# Designing a nanobody against a cyclic nucleotide-binding domain protein

The target is a cyclic nucleotide-binding domain-containing protein from Hyphomicrobiales.

Target sequence: MSLESDMEVLGEVPLFQELSRDQLRLLAFGAEHRALRAGEILFRAEARADAGFVVASGEVHLVEGEGEERRIAMTVGRGTLLGEMALMADTRRPSSAVTATDCDFIRISRPLFRRMLQEYPEIAVILHQRIRDDFLAMAHRILELNDVFDYDEDDDTPAGPRE

Starting nanobody, numbered sequentially rather than by an antibody scheme: QVQLQESGGGLVQAGGSLRLSCAASGSTYRINIMGWYRQAPGKEREFVATIASGGRTNYADSVKGRFTISRDNAKNTVYLQMNSLKPEDTAVYYCAVKAYRYGPYGVPYEYWGQGTQVTVSS

Structure prediction before any mutation:
């Protein structure tokens, strides 16, 4: 895979969407490639996470449970970043990731991500704005749901019409 | 939930042009990335083009210089202008969006359209 191909895939990740070409190049240059065949484990639930993985090709199952209670919770493909929180903090994997097909991954270590933030401090502003925007989006949806249930927030108010 | 409606597909002769559109409706707040993918008979679905809310575009090598992606953020609509079409471009074209929202296991919600057929005759 080429540097340009890696930069294209990284640019499809929502977290990285506003990064400049130079910033994408830094990630692509410092990242590692990993290829797995179908049915292989990328990481296990509860394992310590020190890197994010971007799916460059193929499909990955996010799996919960053990033994007979194992189930596929999600299937994800190209342009998905697994372990966004692992780039920022010491965390554990919330699920196992098992390849459904042959896959190529771009591995971004936490040290690489921190180096990018040191080299391009404006990224920290972009991340802050994204976190704020995501919080506002979630709050907006919660407020819409609350409007469906109740008209009045005052506890002394008689029950109003409900949907 | 986001609903996607593609339009603009059809039959065209080689060298011709088509313009695809995809309108997103429903819970469309903070749609971050909109894009086009395609699947030819007997082949895996492949990436064609994406565009971010800020305007950054990415293209598959096979379509660079021939296809142009654009979006209208006010209408939550993405477009694909396809010029100099070749028989190899024949496929079902799917619109996809990624909302920048916290989803399960830390991945964004992803939504897909039903697809629109593009057929390029020799």
């Amino acid at each position: 895979m080429s540097l340009e191909s890696d930069m294209e895939v990284l640019g499809e990740v929502p977290l990285f969407q506003e990064l400049s070409r130079d910033q994408l190049r830094l990630l692509a240059f410092g990242a590692e490639h990993r290829a797995l065949r179908a049915g292989e484990i990328l990481f296990r639930a509860e394992a310590r996470a020190d890197a994010g993985f971007v799916v460059a090709s193929g499909e990955v199952h996010l799996v919960e449970g053990e033994g007979e209670e194992r189930r596929i919770a999600m299937t994800v493909g190209r342009g998905t970043l697994l372990g966004e929180m692992a780039l920022m903090a010491d965390t554990r994997r919330p699920s196992s990731a098992v390849t459904a097909t042959d896959c190529d991954f771009i591995r971004i270590s936490r040290p690489l991500f921190r180096r990018m933030l040191q080299e391009y401090p404006e990224i920290a502003v972009i991340l802050h704005q994204r976190i704020r925007d995501d919080f506002l989006a979630m709050a907006h949806r919660i407020l819409e749901l609350n409007d469906v249930f109740d008209y009045d927030e005052d506890d002394d108010t008689p029950a109003g019409p409900r949907e | 939930q986001v609903q996607l409606q593609e339009s603009g597909g059809g039959l065209v002769q080689a060298g011709g042009s088509l313009r695809l559109s995809c309108a997103a409706s429903g819970s469309t707040y903070r749609i971050n990335i909109m894009g086009w993918y395609r699947q030819a008979p007997g082949k895996e679905r492949e990436f064609v083009a994406t565009i971010a809310s800020g305007g950054r575009t990415n293209y598959a090598d096979s379509v660079k210089g021939r296809f142009t992606i654009s979006r209208d953020n006010a209408k939550n609509t993405v477009y694909l202008q396809m010029n100099s079409l070749k028989p190899e471009d024949t496929a079902v074209y799917y619109c996809a969006v990624k909302a920048y929202r916290y989803g399960p296991y830390g991945v964004p919600y992803e939504y897909w359209g039903q697809g629109t057929q593009v057929t390029v005759s020799s």

All structures here are computed rather than measured, so every effect on binding is a prediction.

## Round 1: arginine 30 to asparagine, asparagine 32 to tyrosine, lysine 98 to glutamate

In the binder's CDR1 loop, Arg30 forms a salt bridge with target Asp133, and Asn32 grazes the target. In CDR3, Lys98 rests on target Pro14 and hydrogen-bonds to the Gly79 backbone. What does replacing all three do?

The variant ranks far worse than the start, with no reliable pose. Removing two positive charges and adding a negative one may suit this partly acidic surface poorly.

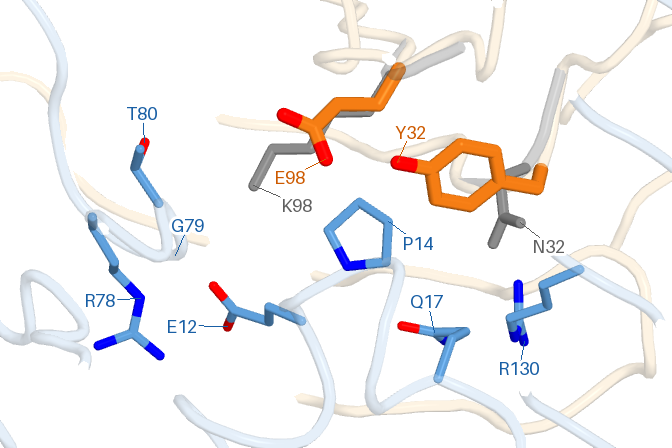
Asparagine 32 to tyrosine and lysine 98 to glutamate, overlaid on the earlier pose (old side chains gray, new orange), with target Glu12, Pro14 and Gly79 in blue. Only one of the repeated predictions is pictured each time, with dashes for its possible hydrogen bonds; the text follows the consensus of the predictions, so the two can differ.

## Round 2: serine 27 to aspartate, alanine 52 to aspartate

Binder Ser27 in CDR1 has no lasting contact, while Ala52 in CDR2 lies against target Gln17. How do two acids fare here?

They are predicted to impair binding severely, so the start remains the incumbent. No dependable pose emerges, though burying a charge at position 52 could be costly.

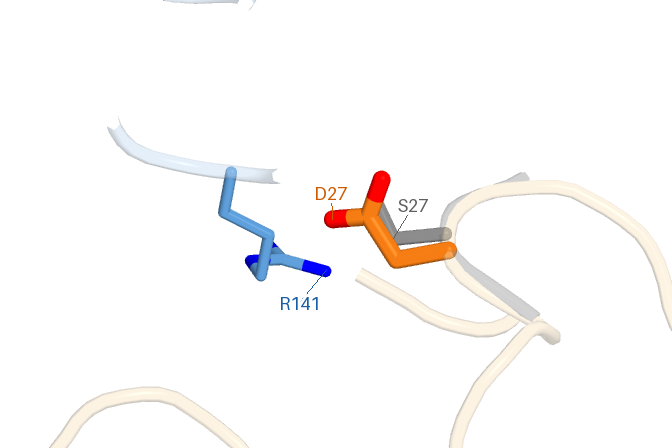
Serine 27 to aspartate, overlaid on the earlier pose, with target Arg141.

## Round 3: glycine 54 to valine, tyrosine 102 to phenylalanine, valine 107 to leucine

Binder Gly54 in CDR2 brushes target Glu18. In CDR3, Tyr102 brushes target Asp134, and Val107 sits on target Met74 and Thr80. What do more hydrophobic side chains bring?

The design comes out far behind in the prediction. It cannot be placed with confidence, so contacts offer no explanation.

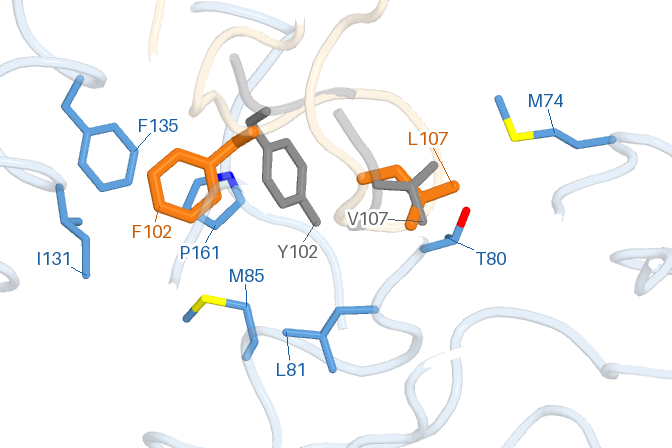
Valine 107 to leucine and tyrosine 102 to phenylalanine, with target Met74, Thr80 and Phe135.

## Round 4: asparagine 32 to tyrosine, tyrosine 102 to proline

Binder Asn32 only skims target Pro14, Gln17 and Arg130, and binder Tyr102 hardly reaches target Asp134. What follows from changing these light contacts?

The modelled interaction gets stronger, and this design becomes the incumbent. Tyr32 hydrogen-bonds to the target's Glu12 backbone and lies against Pro14 and Gln17, while Pro102 meets target Asp134. The binder shifts: its Asn58 and Thr57 backbone bond to target Arg21, its Lys98 pairs with target Glu12, and its Arg30 leaves target Asp133. The aromatic ring may add packing and proline may stiffen CDR3, but this round cannot separate them.

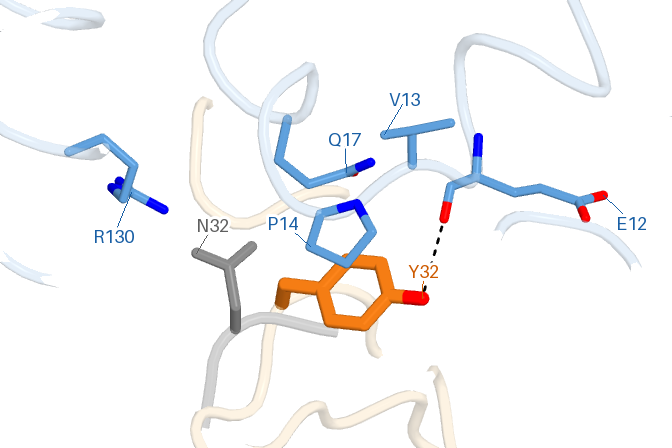
Asparagine 32 to tyrosine, with target Glu12, Pro14 and Gln17.

## Round 5: serine 53 to lysine

Binder Ser53 in CDR2 lightly touches target Gln17, Glu18 and Arg130. How does a long, positive side chain do here?

It ranks far worse and yields no trustworthy pose. Lysine may be too long for the site, or repelled by target Arg130 despite the nearby Glu18.

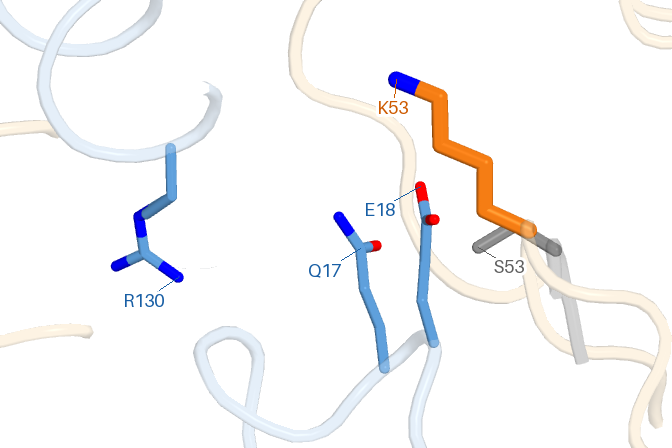
Serine 53 to lysine, with target Gln17, Glu18 and Arg130.

## Round 6: arginine 56 to tyrosine, proline 108 to serine

Binder Arg56 in CDR2 hydrogen-bonds to the target backbone at Gly11, Phe16 and Leu19 and leans on Leu24. Pro108 in CDR3 rests on target Gly79 and Thr80. What happens when both change?

The variant underperforms in silico. Tyr56 lies against target Met7, Arg21 and Leu24, Ser108 has no stable contact, and the shifted pose loses hydrogen bonds to target Glu12 and Arg21. Tyrosine probably cannot match arginine's ability to engage several backbone carbonyls, though losing proline may also matter.

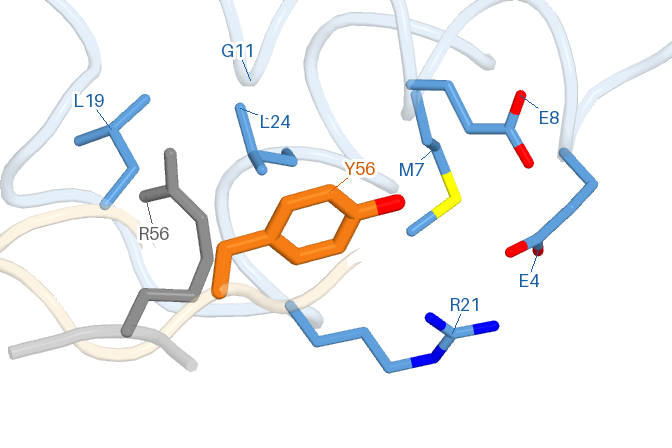
Arginine 56 to tyrosine, with target Met7, Gly11, Arg21 and Leu24.

## Round 7: alanine 52 to tyrosine, glycine 54 to serine, glycine 103 to arginine

Binder Ala52 now grazes target Gln17, whose backbone hydrogen-bonds to that of binder Gly54. Gly103 in CDR3 skims target Asp134 and Met138. What does enlarging all three do?

The modelled interaction gets much weaker, with no credible pose. These positions may need small residues for close approach or for the loops to turn.

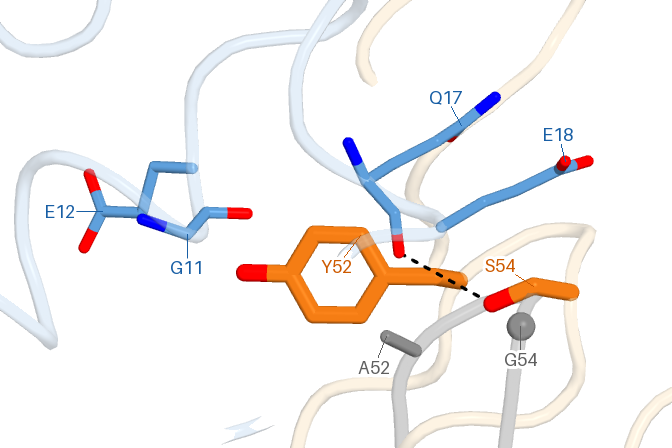
Alanine 52 to tyrosine and glycine 54 to serine, with target Gln17 and Glu18.

## Round 8: serine 53 to arginine

Binder Ser53 still sits at the edge of target Gln17, Glu18 and Arg130. How does arginine compare with serine?

It comes out behind in the prediction, though less so than lysine. Arg53 lies against target Gln17, but the binder loses its hydrogen bonds to target Arg21 and its Pro104 contact with target Met138. Accommodating the long side chain may disturb contacts elsewhere.

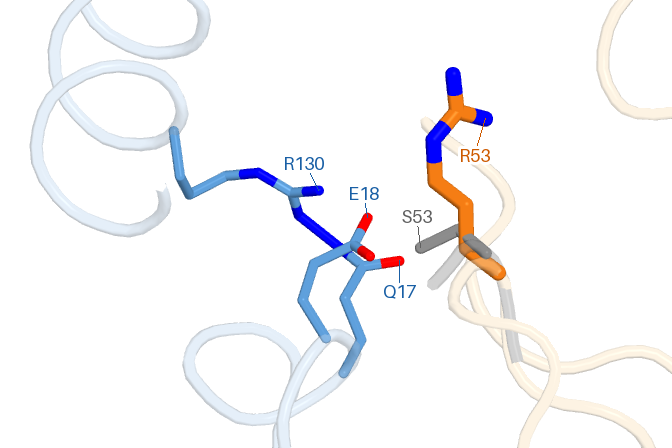
Serine 53 to arginine, with target Gln17, Glu18 and Arg130.

## Round 9: isoleucine 33 to glutamine, alanine 52 to lysine, proline 104 to valine

Binder Ile33 in CDR1 brushes target Gly11 and Glu12, Ala52 brushes target Gln17, and Pro104 in CDR3 rests on target Met138. How does a change in each loop fare?

The combination is predicted to impair binding greatly, and its placement is uncertain. Crowding at position 52 or a looser CDR3 could be responsible.

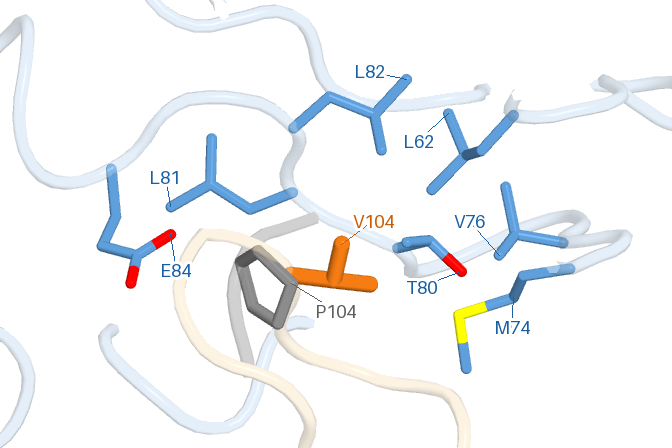
Proline 104 to valine, with target Leu62, Met74 and Leu82.

## Round 10: arginine 101 to glutamine, proline 108 to tyrosine

Binder Arg101 in CDR3 lies against target Arg141 despite their like charges, and binder Pro108 touches target Gly79 and Thr80. What comes of removing the charge and adding an aromatic ring?

The design ranks far worse, without a convincing pose. Any relief from repulsion may be outweighed by bulk or lost rigidity at position 108.

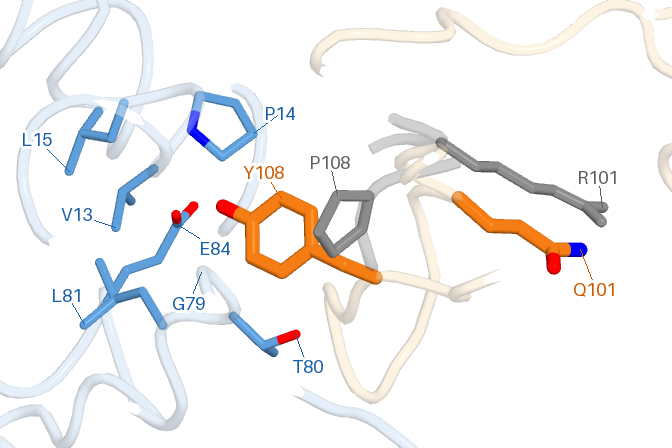
Proline 108 to tyrosine and arginine 101 to glutamine, with target Pro14, Gly79 and Thr80.

## Round 11: arginine 30 to aspartate, glycine 54 to lysine, tyrosine 105 to leucine

Binder Arg30 now forms a salt bridge with target Asp134, and Gly54 bonds to the target's Gln17 backbone. Tyr105 in CDR3 nestles against target Leu62 and Leu82 and hydrogen-bonds to Ser95. What does exchanging these three do?

The variant underperforms badly in silico, with no reliable pose. Leucine lacks tyrosine's hydroxyl and aspartate could repel target Asp134, but any of the replacements might be responsible.

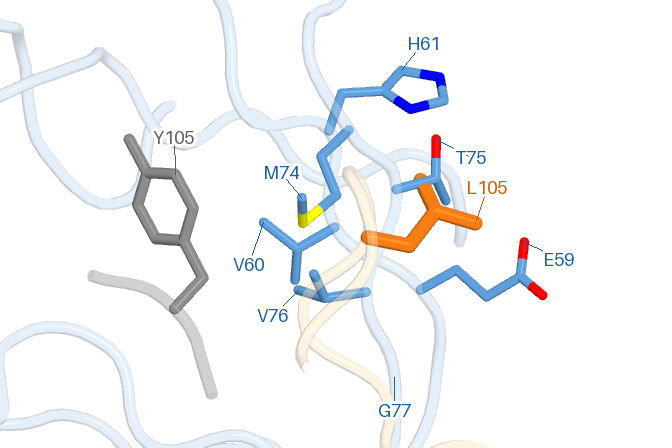
Tyrosine 105 to leucine, overlaid on the earlier pose, with target His61, Met74 and Val76.

## Round 12: tyrosine 32 to glycine

Binder Tyr32 bonds to the target's Glu12 backbone and covers Pro14 and Gln17. What if its side chain is removed?

The design ranks about the same, and the incumbent keeps Tyr32. Gly32 only grazes target Gln17, and the shifted binder loses its bonds to target Arg21 and its salt bridge with Glu12. New contacts may compensate: binder Ile33 settles on target Glu12 and Pro14, and binder Arg30 pairs with target Glu18. The ring therefore looks dispensable, which suggests that Pro102 mattered in round 4.

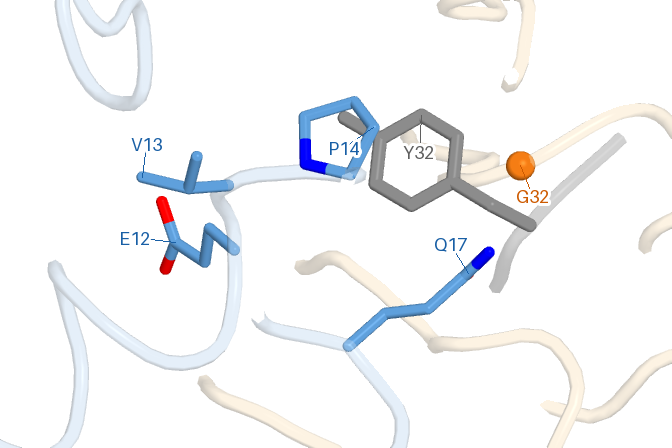
Tyrosine 32 to glycine, with target Glu12, Pro14 and Gln17.

## Round 13: arginine 30 to isoleucine, proline 102 to histidine, valine 107 to methionine

Target Asp134 pairs with binder Arg30 and touches binder Pro102, while target Val76 meets binder Val107. How do these replacements compare with the incumbent?

Together they are predicted to improve binding, and all are carried forward. Ile30 has no lasting contact, His102 hydrogen-bonds to target Asp134, and Met107 spans target Met74 and Val76. Binder Tyr100 also gains a hydrogen bond to target Gln17. Histidine may take over as the acid's polar partner, although its contribution is not isolated.

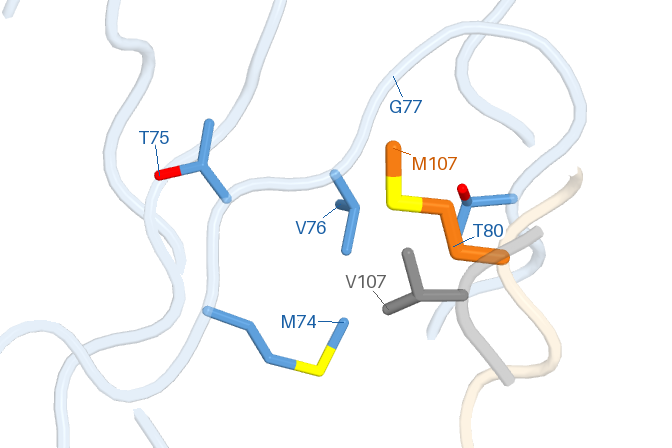
Valine 107 to methionine, with target Met74 and Val76.

## Round 14: tyrosine 29 to phenylalanine, isoleucine 33 to methionine, serine 53 to asparagine

Binder Tyr29 in CDR1 has no stable contact, Ile33 skims target Gly11 and Glu12, and Ser53 now hydrogen-bonds to target Gln17. What do three fairly conservative replacements do?

The modelled interaction gets much weaker, leaving no dependable pose. Position 53 is a plausible cause, since lysine and arginine also fare poorly there, but the CDR1 changes cannot be excluded.

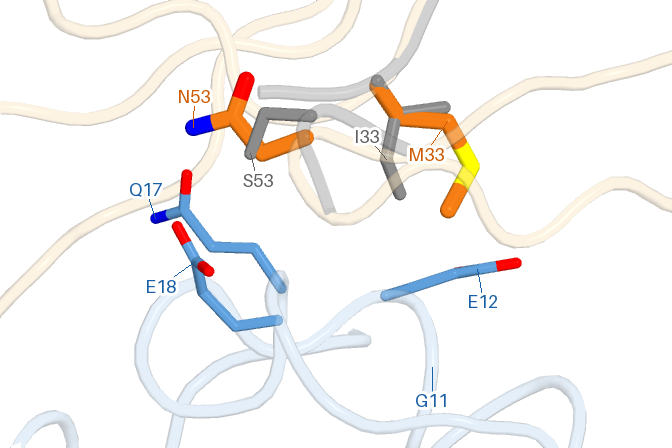
Isoleucine 33 to methionine and serine 53 to asparagine, overlaid on the earlier pose, with target Glu12 and Gln17.

## Round 15: methionine 107 to valine

Binder Met107 lies across target Met74 and Val76. What does restoring valine do?

It outperforms methionine in silico, giving a new incumbent. Val107 keeps only the packing against target Val76, so added contact cannot explain the gain. A short, branched side chain may simply cost less to hold in place. The advance in round 13 thus appears to come from Ile30, His102 or both.

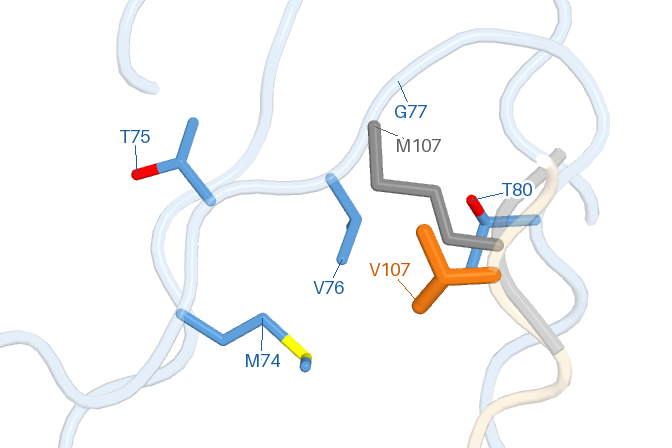
Methionine 107 to valine, with target Met74 and Val76.

## Round 16: serine 53 to lysine, histidine 102 to proline, glycine 106 to asparagine

Binder Ser53 and His102 hydrogen-bond to target Gln17 and Asp134 respectively, while Gly106 in CDR3 grazes target Pro14, Gly79 and Thr80. Where does this combination land?

It comes out far behind in the prediction, despite many new contacts. The Lys53 backbone bonds to target Glu18; Pro102 meets target Asp134, Ala137, Met138 and Arg141; and Asn106 touches target Pro14 and bonds to Glu84. However, the pose moves and binder Arg56 loses its bonds to the target backbone at Gly11 and Leu19, which may matter more.

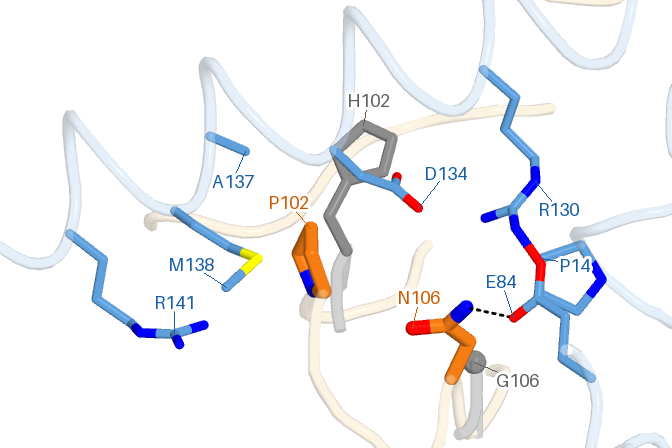
Histidine 102 to proline and glycine 106 to asparagine, with target Pro14, Glu84 and Asp134.

## Round 17: isoleucine 30 to arginine

Binder Ile30 makes no persistent contact with the target. What happens when arginine returns?

The design ranks far worse. Arg30 recovers neither earlier salt bridge and instead presses against target Arg130, so charge repulsion is the likely cause. Isoleucine may help simply by avoiding that encounter.

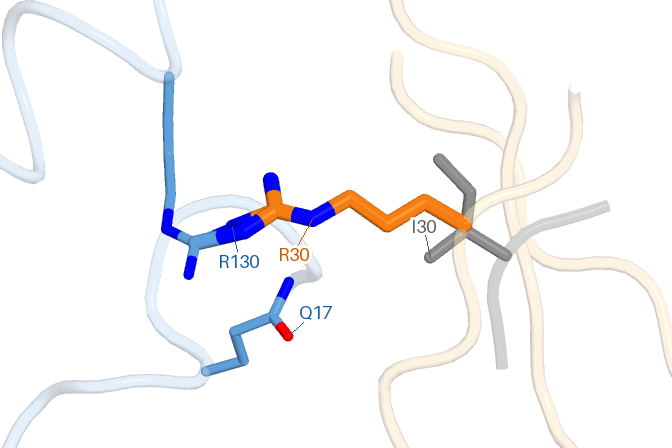
Isoleucine 30 to arginine, with target Gln17 and Arg130.

## Round 18: threonine 28 to serine, serine 53 to lysine, histidine 102 to proline

Binder Thr28 in CDR1 has no regular partner, whereas Ser53 and His102 bond to target Gln17 and Asp134. How does this set fare?

It is predicted to impair binding sharply. In a shifted pose, Ser28 grazes target Glu144, Lys53 skims target Glu18 and Asp133, and Pro102 rests on target Asp134 and Ala137. Binder Tyr100 switches its hydrogen bond from target Gln17 to Asp134, and binder Asn58 releases target Arg21. Lys53 is a likely contributor, given its effect alone in round 5.

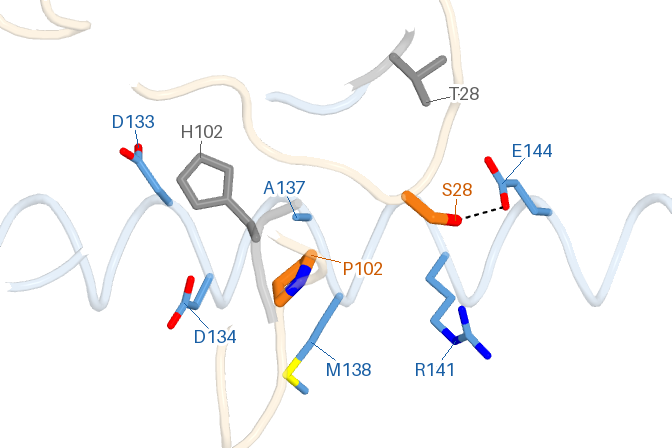
Histidine 102 to proline and threonine 28 to serine, with target Asp134, Ala137 and Glu144.

## The resulting design

The round 15 design is the best overall, ranking far better than the start with a confidently predicted interface. It carries arginine 30 to isoleucine, asparagine 32 to tyrosine and tyrosine 102 to histidine.

Final sequence: QVQLQESGGGLVQAGGSLRLSCAASGSTYIIYIMGWYRQAPGKEREFVATIASGGRTNYADSVKGRFTISRDNAKNTVYLQMNSLKPEDTAVYYCAVKAYRHGPYGVPYEYWGQGTQVTVSS

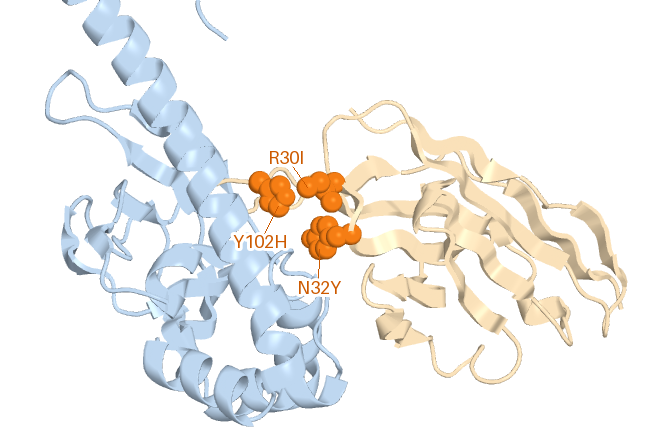
The final complex, with the target pale blue, the binder pale orange and side chains that differ from the start as orange spheres.

## What this target wants from a binder

The predictions favor hydrogen bonding along the target's Gly11 to Arg21 stretch. Binder Arg56 engages the target backbone, Asn58 reaches target Arg21, and a small, polar Ser53 joins Tyr100 in bonding to target Gln17. Binder Lys98 lies against target Glu12, and Tyr32 covers target Pro14, although glycine does about as well at 32 where tested.

In CDR3, the favored design offers His102 and the Gly103 backbone as polar partners for target Asp134. Aromatic Tyr105 covers target Leu62, Met74 and Leu82 while bonding to Ser95. The binder's compact Pro104, Val107 and Pro108 meet target Met138, Val76 and Gly79 respectively.

Single replacements argue against lysine or arginine at binder position 53 and, in the final setting, against arginine at 30 or methionine at 107. Enlarging binder Ala52 or Gly54, or replacing Arg56, Pro104, Tyr105 or Pro108, also looks unfavorable, though that evidence comes only from combinations. Overall, the predictions favor a close fit and compatible charges over simply adding contacts.